Shaping a minibinder against a fructose PTS IIA domain

A histidine, flanked by aliphatic side chains, marks this site on the IIA component of a fructose-subfamily phosphotransferase system (PTS) from Bacilli.

Target sequence: MSVEDVLDIKQVVIDLEASSQAEVIERLANELDKKGVLSNKEAYIQSVLEREEHSTTGVGNGVAIPHGKSDTVTEAAIAFAKLNTPVEWQSLDDQPVVIVIMLAIPNSEKGETHLRLLSEIAMKLMDDEFIVALKEETDPANIIKILK

Starting 92-residue minibinder: HSSLSPGERKRALFKFLAKQLFRFLEDEEDPEEVVKEFMDAARELGLTKDDLFDVFDTAYDIFVMEYGNDDDDEVTEAFFELLEAIKDYEDQ

Here is the predicted structure of the unmutated complex.
């Protein structure tokens, strides 16, 4: 499973206008719901918000990777956003977030394969050159290529 | 100049852990080495035990709690060994 398999151009949002973490999460969950991968959008959103209260998904360098409960997900998918204004996320490095990658992985696809995807995404997103490229790119198709 | 903020040090440690997990899944790293190298990096970065728990909690949530569900999972075992090592860590 690669990023190209789970990230559709329709789920890449450039210049997302949002003023809070909750609003970003709701906006990206709406994109996943439009793709038809959520069995219960509201339960998914609530689970994402509850996990953020337990521990941050703001991994640093302006990046967050929010995720929700697998039993509300029917098919693996990612939604990507670049925010037009930084949003507070209580990140590990105390920096606000500008790039959000929302992950939805169903129970049937859990295991080593999705761990490889998550660790690859996290490792790439901590690379300063990758983040600069994502911050400068405005074409959704090229965003997917950078993440590949 | 190596005058990183505490936040920048936590970010660096998280990045290091994600890299080690990727190498482990590619069979380039043993679980014991993941724990040892994480703890060595934490000491080199001058982090506190509370900082290590912050990094651990975020990583565990992302890589294990939602998506791990195998009792024999070596990644889950590595995280439990890491938790025990963090408990014995002396603040820098």
């Amino acid at each position: 499973m690669s990023v190209e398999d789970v990230l559709d151009i329709k789920q890449v949002v450039i210049d997302l206008e949002a003023s809070s973490q909750a609003e970003v999460i709701e906006r990206l969950a709406n994109e996943l719901d439009k793709k038809g991968v959520l069995s219960n959008k509201e339960a998914y959103i609530q689970s994402v918000l509850e996990r953020e209260e337990h521990s941050t998904t703001g991994v640093g360098n302006g990046v967050a990777i929010p995720h929700g409960k697998s039993d509300t997900v029917t098919e693996a998918a990612i939604a990507f956003a670049k925010l037009n204004t930084p949003v507070e996320w209580q990140s590990l490095d105390d920096q606000p977030v500008v790039i959000v990658i929302m992950l939805a992985i169903p129970n049937s696809e859990k295991g080593e394969t999705h761990l490889r995807l998550l660790s690859e995404i996290a490792m790439k997103l901590m690379d300063d050159e990758f983040i600069v490229a994502l911050k400068e790119e405005t074409d959704p198709a090229n965003i997917i290529k950078i993440l590949k | 100049h190596s005058s990183l903020s505490p936040g920048e040090r936590k970010r660096a440690l998280f990045k290091f852990l994600a890299k080690q997990l990727f190498r482990f899944l590619e069979d380039e790293e043993d679980p014991e080495e993941v724990v040892k190298e994480f703890m060595d990096a934490a000491r080199e970065l001058g982090l506190t035990k509370d900082d290590l728990f912050d990094v651990f909690d975020t990583a565990y949530d992302i890589f294990v709690m939602e998506y791990g569900n195998d009792d024999d999972d070596e990644v889950t075992e590595a995280f439990f060994e890491l938790l025990e090592a963090i408990k014995d860590y002396e603040d820098q």

All structures and effects on binding here are computed, not measured. Mutations and unlabelled residues belong to the binder. Each trial modifies the current lead, initially the starting design, and only improvements carry forward.

1. p.Phe14Trp + p.Phe22Tyr + p.Asp73Asn appears highly detrimental to predicted binding. On helix 1, the larger Trp14 keeps target Val59 and Leu92 and adds target Ala122 and Met126, while Tyr22 loses target Glu120. Loop residue Asn73 grazes target Leu115. These contacts do not explain so large a loss.

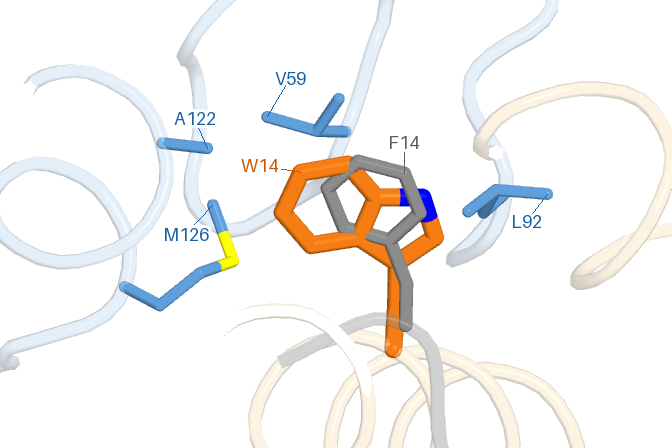
p.Phe14Trp (old side chain gray, new orange) with target Val59, Leu92, Ala122 and Met126 (blue). These views use one predicted model apiece and draw its polar contacts as dashes; only those that persist from model to model count as bonds in the text.

2. Computationally, the binder carrying p.Gly7Asp + p.Phe63Tyr + p.Glu66Gln + p.Val75Ala binds far less favorably than the current lead. It cannot be placed reliably. On helix 3, Phe63 lay against target Leu115 and Leu118, and Glu66 paired with target Arg51, so burying a hydroxyl or removing the charge may hurt.

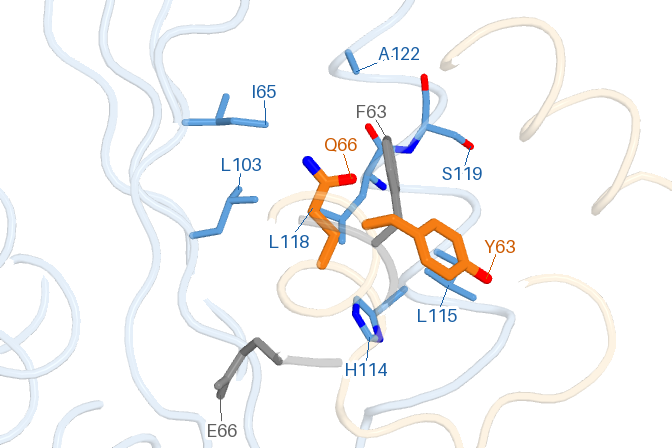
p.Glu66Gln + p.Phe63Tyr, overlaid on the earlier pose, with target Leu103, Leu115 and Leu118.

3. With p.Gly7Asp + p.Lys15Asn + p.Leu25Phe + p.Thr58Ile, the binder is expected to grip far more loosely. No dependable arrangement emerges. Isoleucine cannot reproduce the hydrogen bond from Thr58, on helix 3, to the target Thr56 backbone, and Asn15 may fall short of target Met126, which lysine reached.

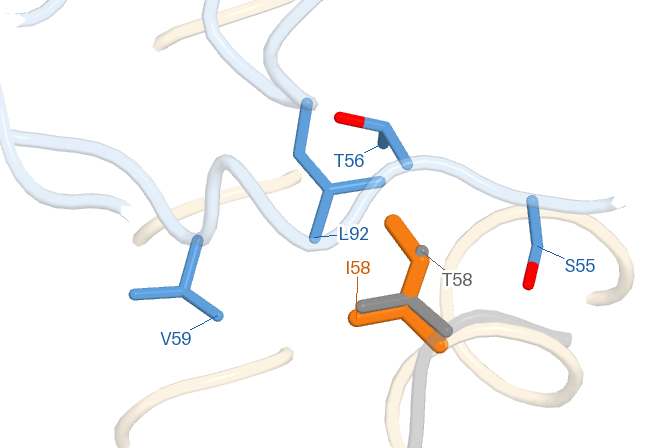
p.Thr58Ile, overlaid on the earlier pose, with target Thr56 and Leu92.

4. The model estimates that p.Lys10Arg + p.Val35Ala + p.Tyr67Leu boosts binding, making this the current lead. Lys10 simply rested on target Leu92, whereas arginine also bonds to its backbone and forms a salt bridge with target Asp94. Leu67 keeps target Leu118 and trades target His67 and Ile105 for Leu115. Position 35 lies outside the interface. Both the guanidinium's extra donors and the leucine packing plausibly help.

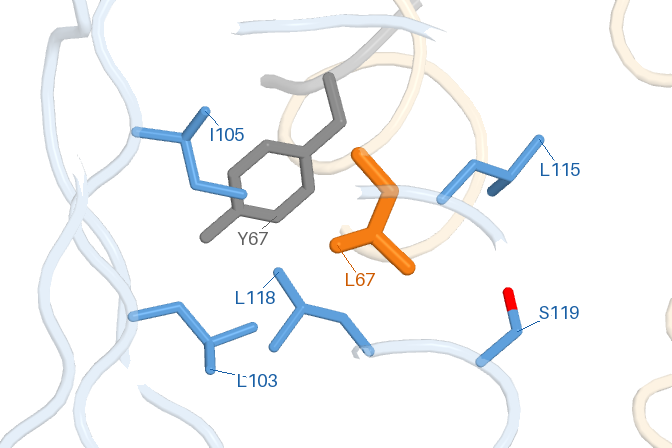
p.Tyr67Leu, the old binder overlaid on the new pose, with target Ile105, Leu115 and Leu118.

5. The model says p.Lys15Met + p.Ala18Lys + p.Thr58Ile + p.Glu66Arg greatly weakens the interface. The binder's placement is uncertain. Lys15, Thr58 and Glu66 all hydrogen-bonded to the target backbone, and losing those bonds could be costly, as could a charge at 18 beside target Met123 and Met126.

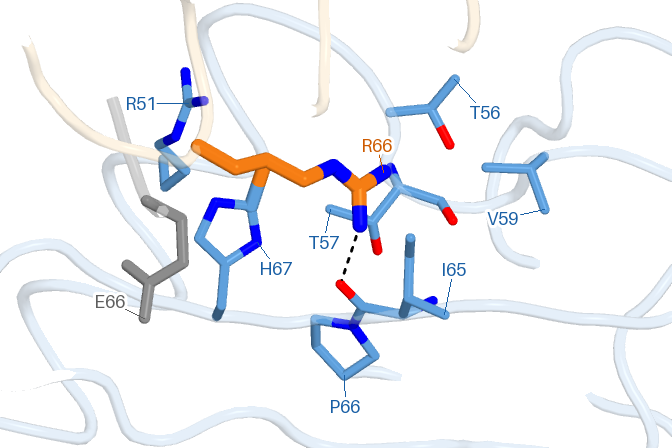
p.Glu66Arg with target Arg51, Ile65 and His67.

6. Given p.Lys15Arg + p.Thr58Glu + p.Met65Arg, predicted binding drops sharply. Without a trustworthy complex the cause is unclear, though a long, charged glutamate seems ill suited to threonine's place between target Thr56 and Leu92.

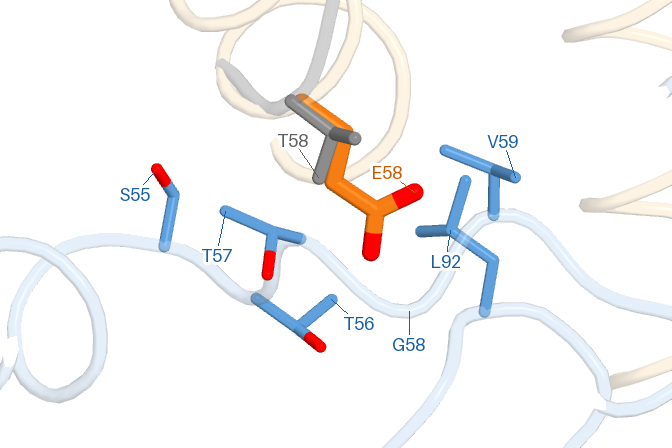
p.Thr58Glu, overlaid on the earlier pose, with target Thr56 and Leu92.

7. p.Arg11Phe + p.Glu66Ala + p.Leu67Phe appears inconsequential for predicted binding. Phe11 gives up the salt bridge to target Asp128 but gains packing against target Val59 and Met126. Ala66 retains only target His67, while Phe67 takes over target Leu103 and Ile105. Gains may offset losses, and the current lead stands.

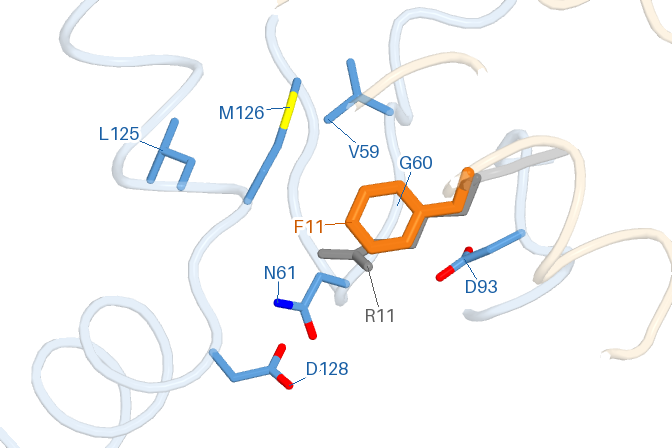
p.Arg11Phe with target Val59, Met126 and Asp128.

8. Computationally, the binder carrying p.Leu25Ile + p.Ile62Leu + p.Glu66Leu binds comparably to the current lead. Ile25 lets go of target Leu115, Leu62 stays against target Ile65, and Leu66 keeps only target Leu103. The Glu66 carboxylate again looks dispensable.

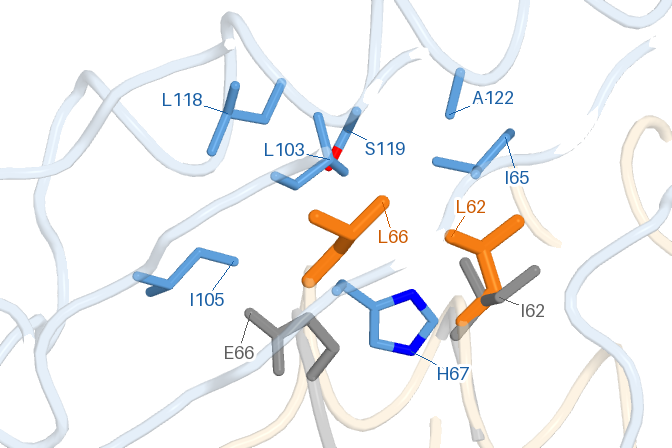
p.Glu66Leu + p.Ile62Leu, the old binder overlaid on the new pose, with target Ile65 and Leu103.

9. With p.Arg10Ser + p.Asp57Asn + p.Phe63Val, the expected grip is much looser. Ser10 loses arginine's bonds to target Leu92 and Asp94, and Val63 loses phenylalanine's light contact with target Leu115 and Ser119. Position 57 still only brushes target Ser55. Shortening Arg10 is the likeliest cause, although it is not isolated.

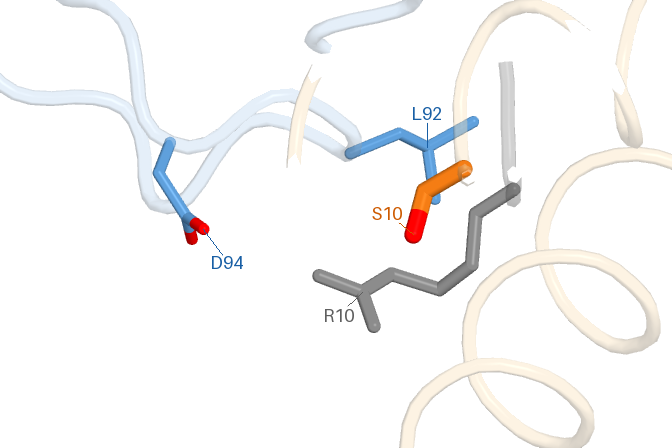
p.Arg10Ser with target Leu92 and Asp94.

10. The model estimates that p.Thr58Leu + p.Met65Gln greatly diminishes binding. Leu58 adds target Val59 but has no hydroxyl for the target Thr56 backbone. Position 65 loses its backbone bond to target Lys110, and neighboring Glu66 its bond to target Ile105. Extra packing apparently cannot repay these polar losses.

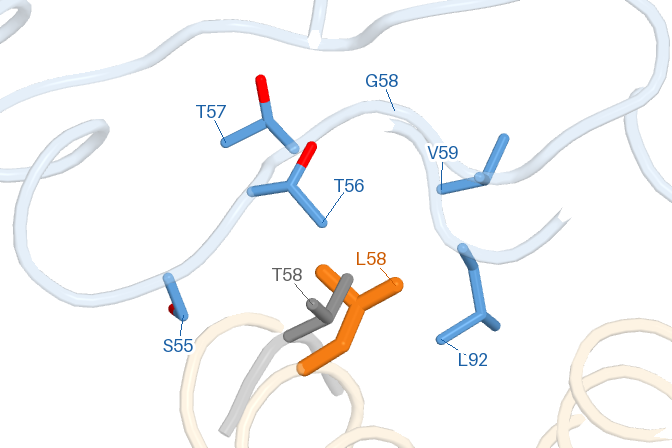
p.Thr58Leu with target Thr56, Val59 and Leu92.

11. The model says p.Asp57Leu + p.Ile62Asn weakens the interface. Leu57 settles against target Ser55. Asn62, still beside target Ile65, bonds to target Arg51 and the target Thr56 backbone, while Thr58 loses both its partners. The new amide may be displacing the threonine.

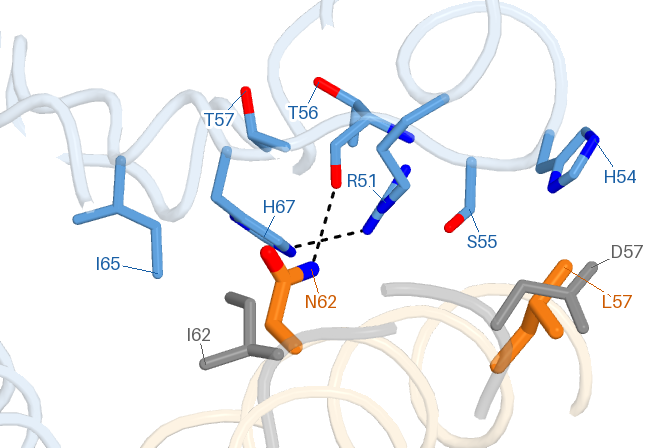
p.Ile62Asn + p.Asp57Leu with target Arg51, Ser55, Thr56 and Ile65.

12. Given p.Glu8Met + p.Glu26Asp, predicted binding stays level. Position 8 only skims target Asp93 either way, and Asp26 preserves the salt bridge to target Arg116, suggesting that either acid can reach it.

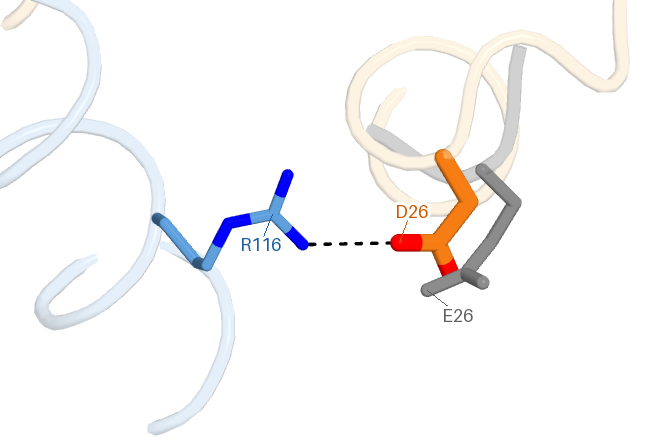
p.Glu26Asp with target Arg116.

13. p.Gly7Ala + p.Arg11Asn + p.Phe22Ala appears very damaging to modelled binding. Ala7 gains packing against target Asp93 and Asp94, but Asn11 exchanges bonds to target Met126 and Asp128 for one to target Asn61. Ala22 loses target Ser119 and Glu120, and the Glu26 salt bridge disappears. Helix 1 probably loosens at both ends.

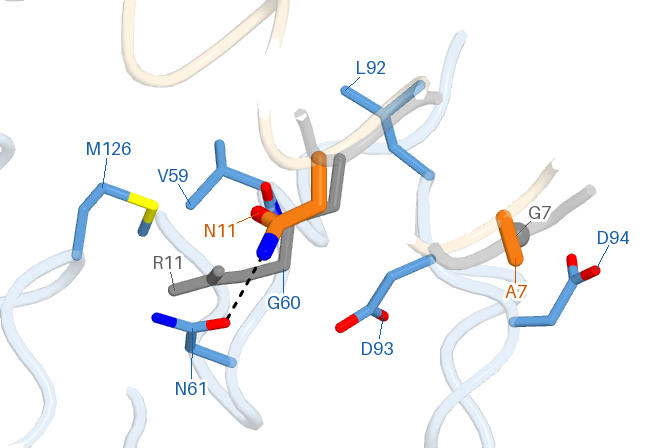
p.Arg11Asn + p.Gly7Ala with target Asn61, Asp93, Asp94 and Met126.

14. Computationally, the binder carrying p.Arg11Pro + p.Phe22Tyr + p.Glu26Asp + p.Glu66Leu binds much less favorably than the current lead. Pro11 forfeits arginine's bonds to target Met126 and Asp128 and may distort helix 1. Tyr22 adds a hydrogen bond to target Glu120, Asp26 keeps its salt bridge, and Leu66 retains glutamate's packing without its hydrogen bonds. Proline is the natural suspect.

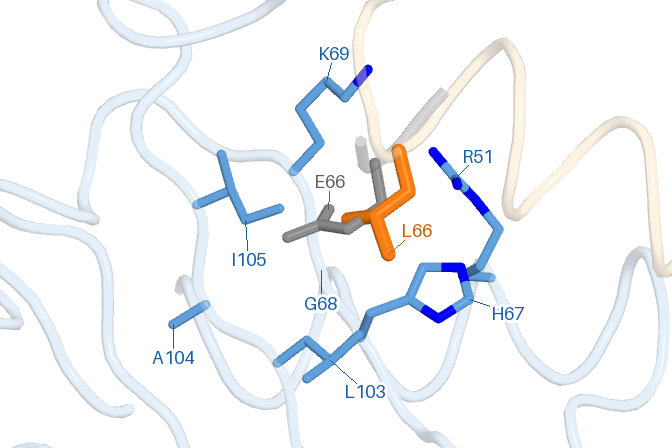
p.Glu66Leu with target His67, Leu103 and Ile105.

15. With p.Ile62Leu + p.Glu66Asn + p.Asn69Leu + p.Asp73Asn, the binder is expected to grip more tightly and becomes the current lead. Leu62 extends from target Ile65 to His67 and Leu118, while Asn66 keeps only target His67. In the loop, Leu69 leaves target Lys110 for Gly111, Glu112 and Leu115. Asn73 hydrogen-bonds to target Glu112, which aspartate would tend to repel. The mutations at 62 and 73 occurred earlier in variants that did not improve, so Leu69 or the combination may matter.

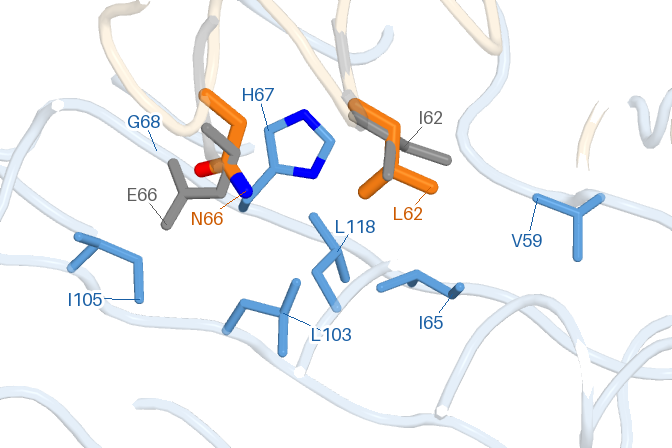
p.Glu66Asn + p.Ile62Leu with target Ile65, His67 and Leu118.

16. The model estimates that p.Arg10Leu + p.Leu67Trp + p.Gly68Trp severely diminishes binding. Leu10 still touches target Leu92 but loses both polar links. Trp67 adds target Ile105, and Trp68 lies against target Lys69 and Lys110. The loss echoes trial 9, although replacing a loop glycine could also introduce strain.

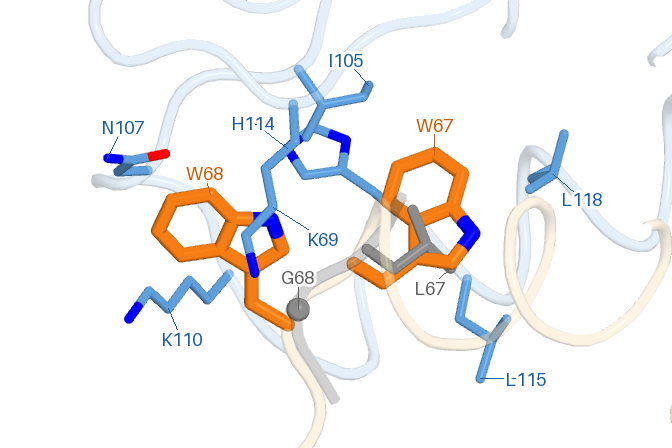
p.Leu67Trp + p.Gly68Trp with target Lys69, Ile105 and Lys110.

17. The model says p.Ala18Val + p.Phe24Leu strengthens the interface, and both are kept. Ala18 scarcely reached target Ala122, whereas valine nestles among target Ala122, Met123 and Met126. Position 24 has no lasting target contact either way, so filling this hydrophobic patch is the likelier explanation.

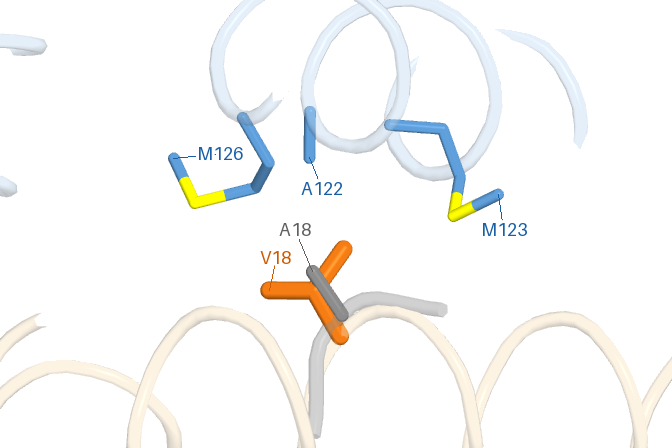
p.Ala18Val with target Ala122, Met123 and Met126.

The best design is that of trial 17, which also carries the mutations of trials 4 and 15. Its interface is confidently modelled, and its predicted binding is far better than the starting design's.

Final sequence: HSSLSPGERRRALFKFLVKQLFRLLEDEEDPEEVAKEFMDAARELGLTKDDLFDVFDTAYDLFVMNLGLDDDNEVTEAFFELLEAIKDYEDQ

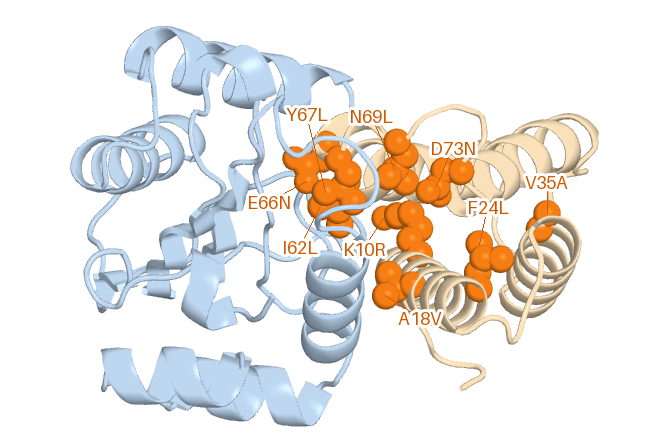
The final complex, target pale blue and binder pale orange, with side chains that differ from the start as orange spheres.

On helix 1, the predictions favor a hydrophobic middle between charged ends. Arg10 and Arg11 pair with target Asp94 and Asp128, and an acid at 26 meets target Arg116. Between them, Phe14, Val18, Phe22 and Leu25 cover target Val59, Leu92, Met126, Met123 and Leu115, while Lys15 bonds to the target Met126 backbone.

On helix 3 and the following loop, they favor a small hydroxyl side chain, Thr58, for the target Thr56 backbone, leucines at 62, 67 and 69 around target Ile65, Leu115 and Leu118, and neutral Asn73 beside target Glu112. Position 66, against target His67, needs no charge.

The predictions argue against replacing Thr58 or the phenylalanines at 22 and 63. They also disfavor serine or leucine at 10, asparagine or proline at 11, asparagine at 62, and tryptophan at 14, 67 or 68. Every trial combines mutations, so these individual preferences remain inferences.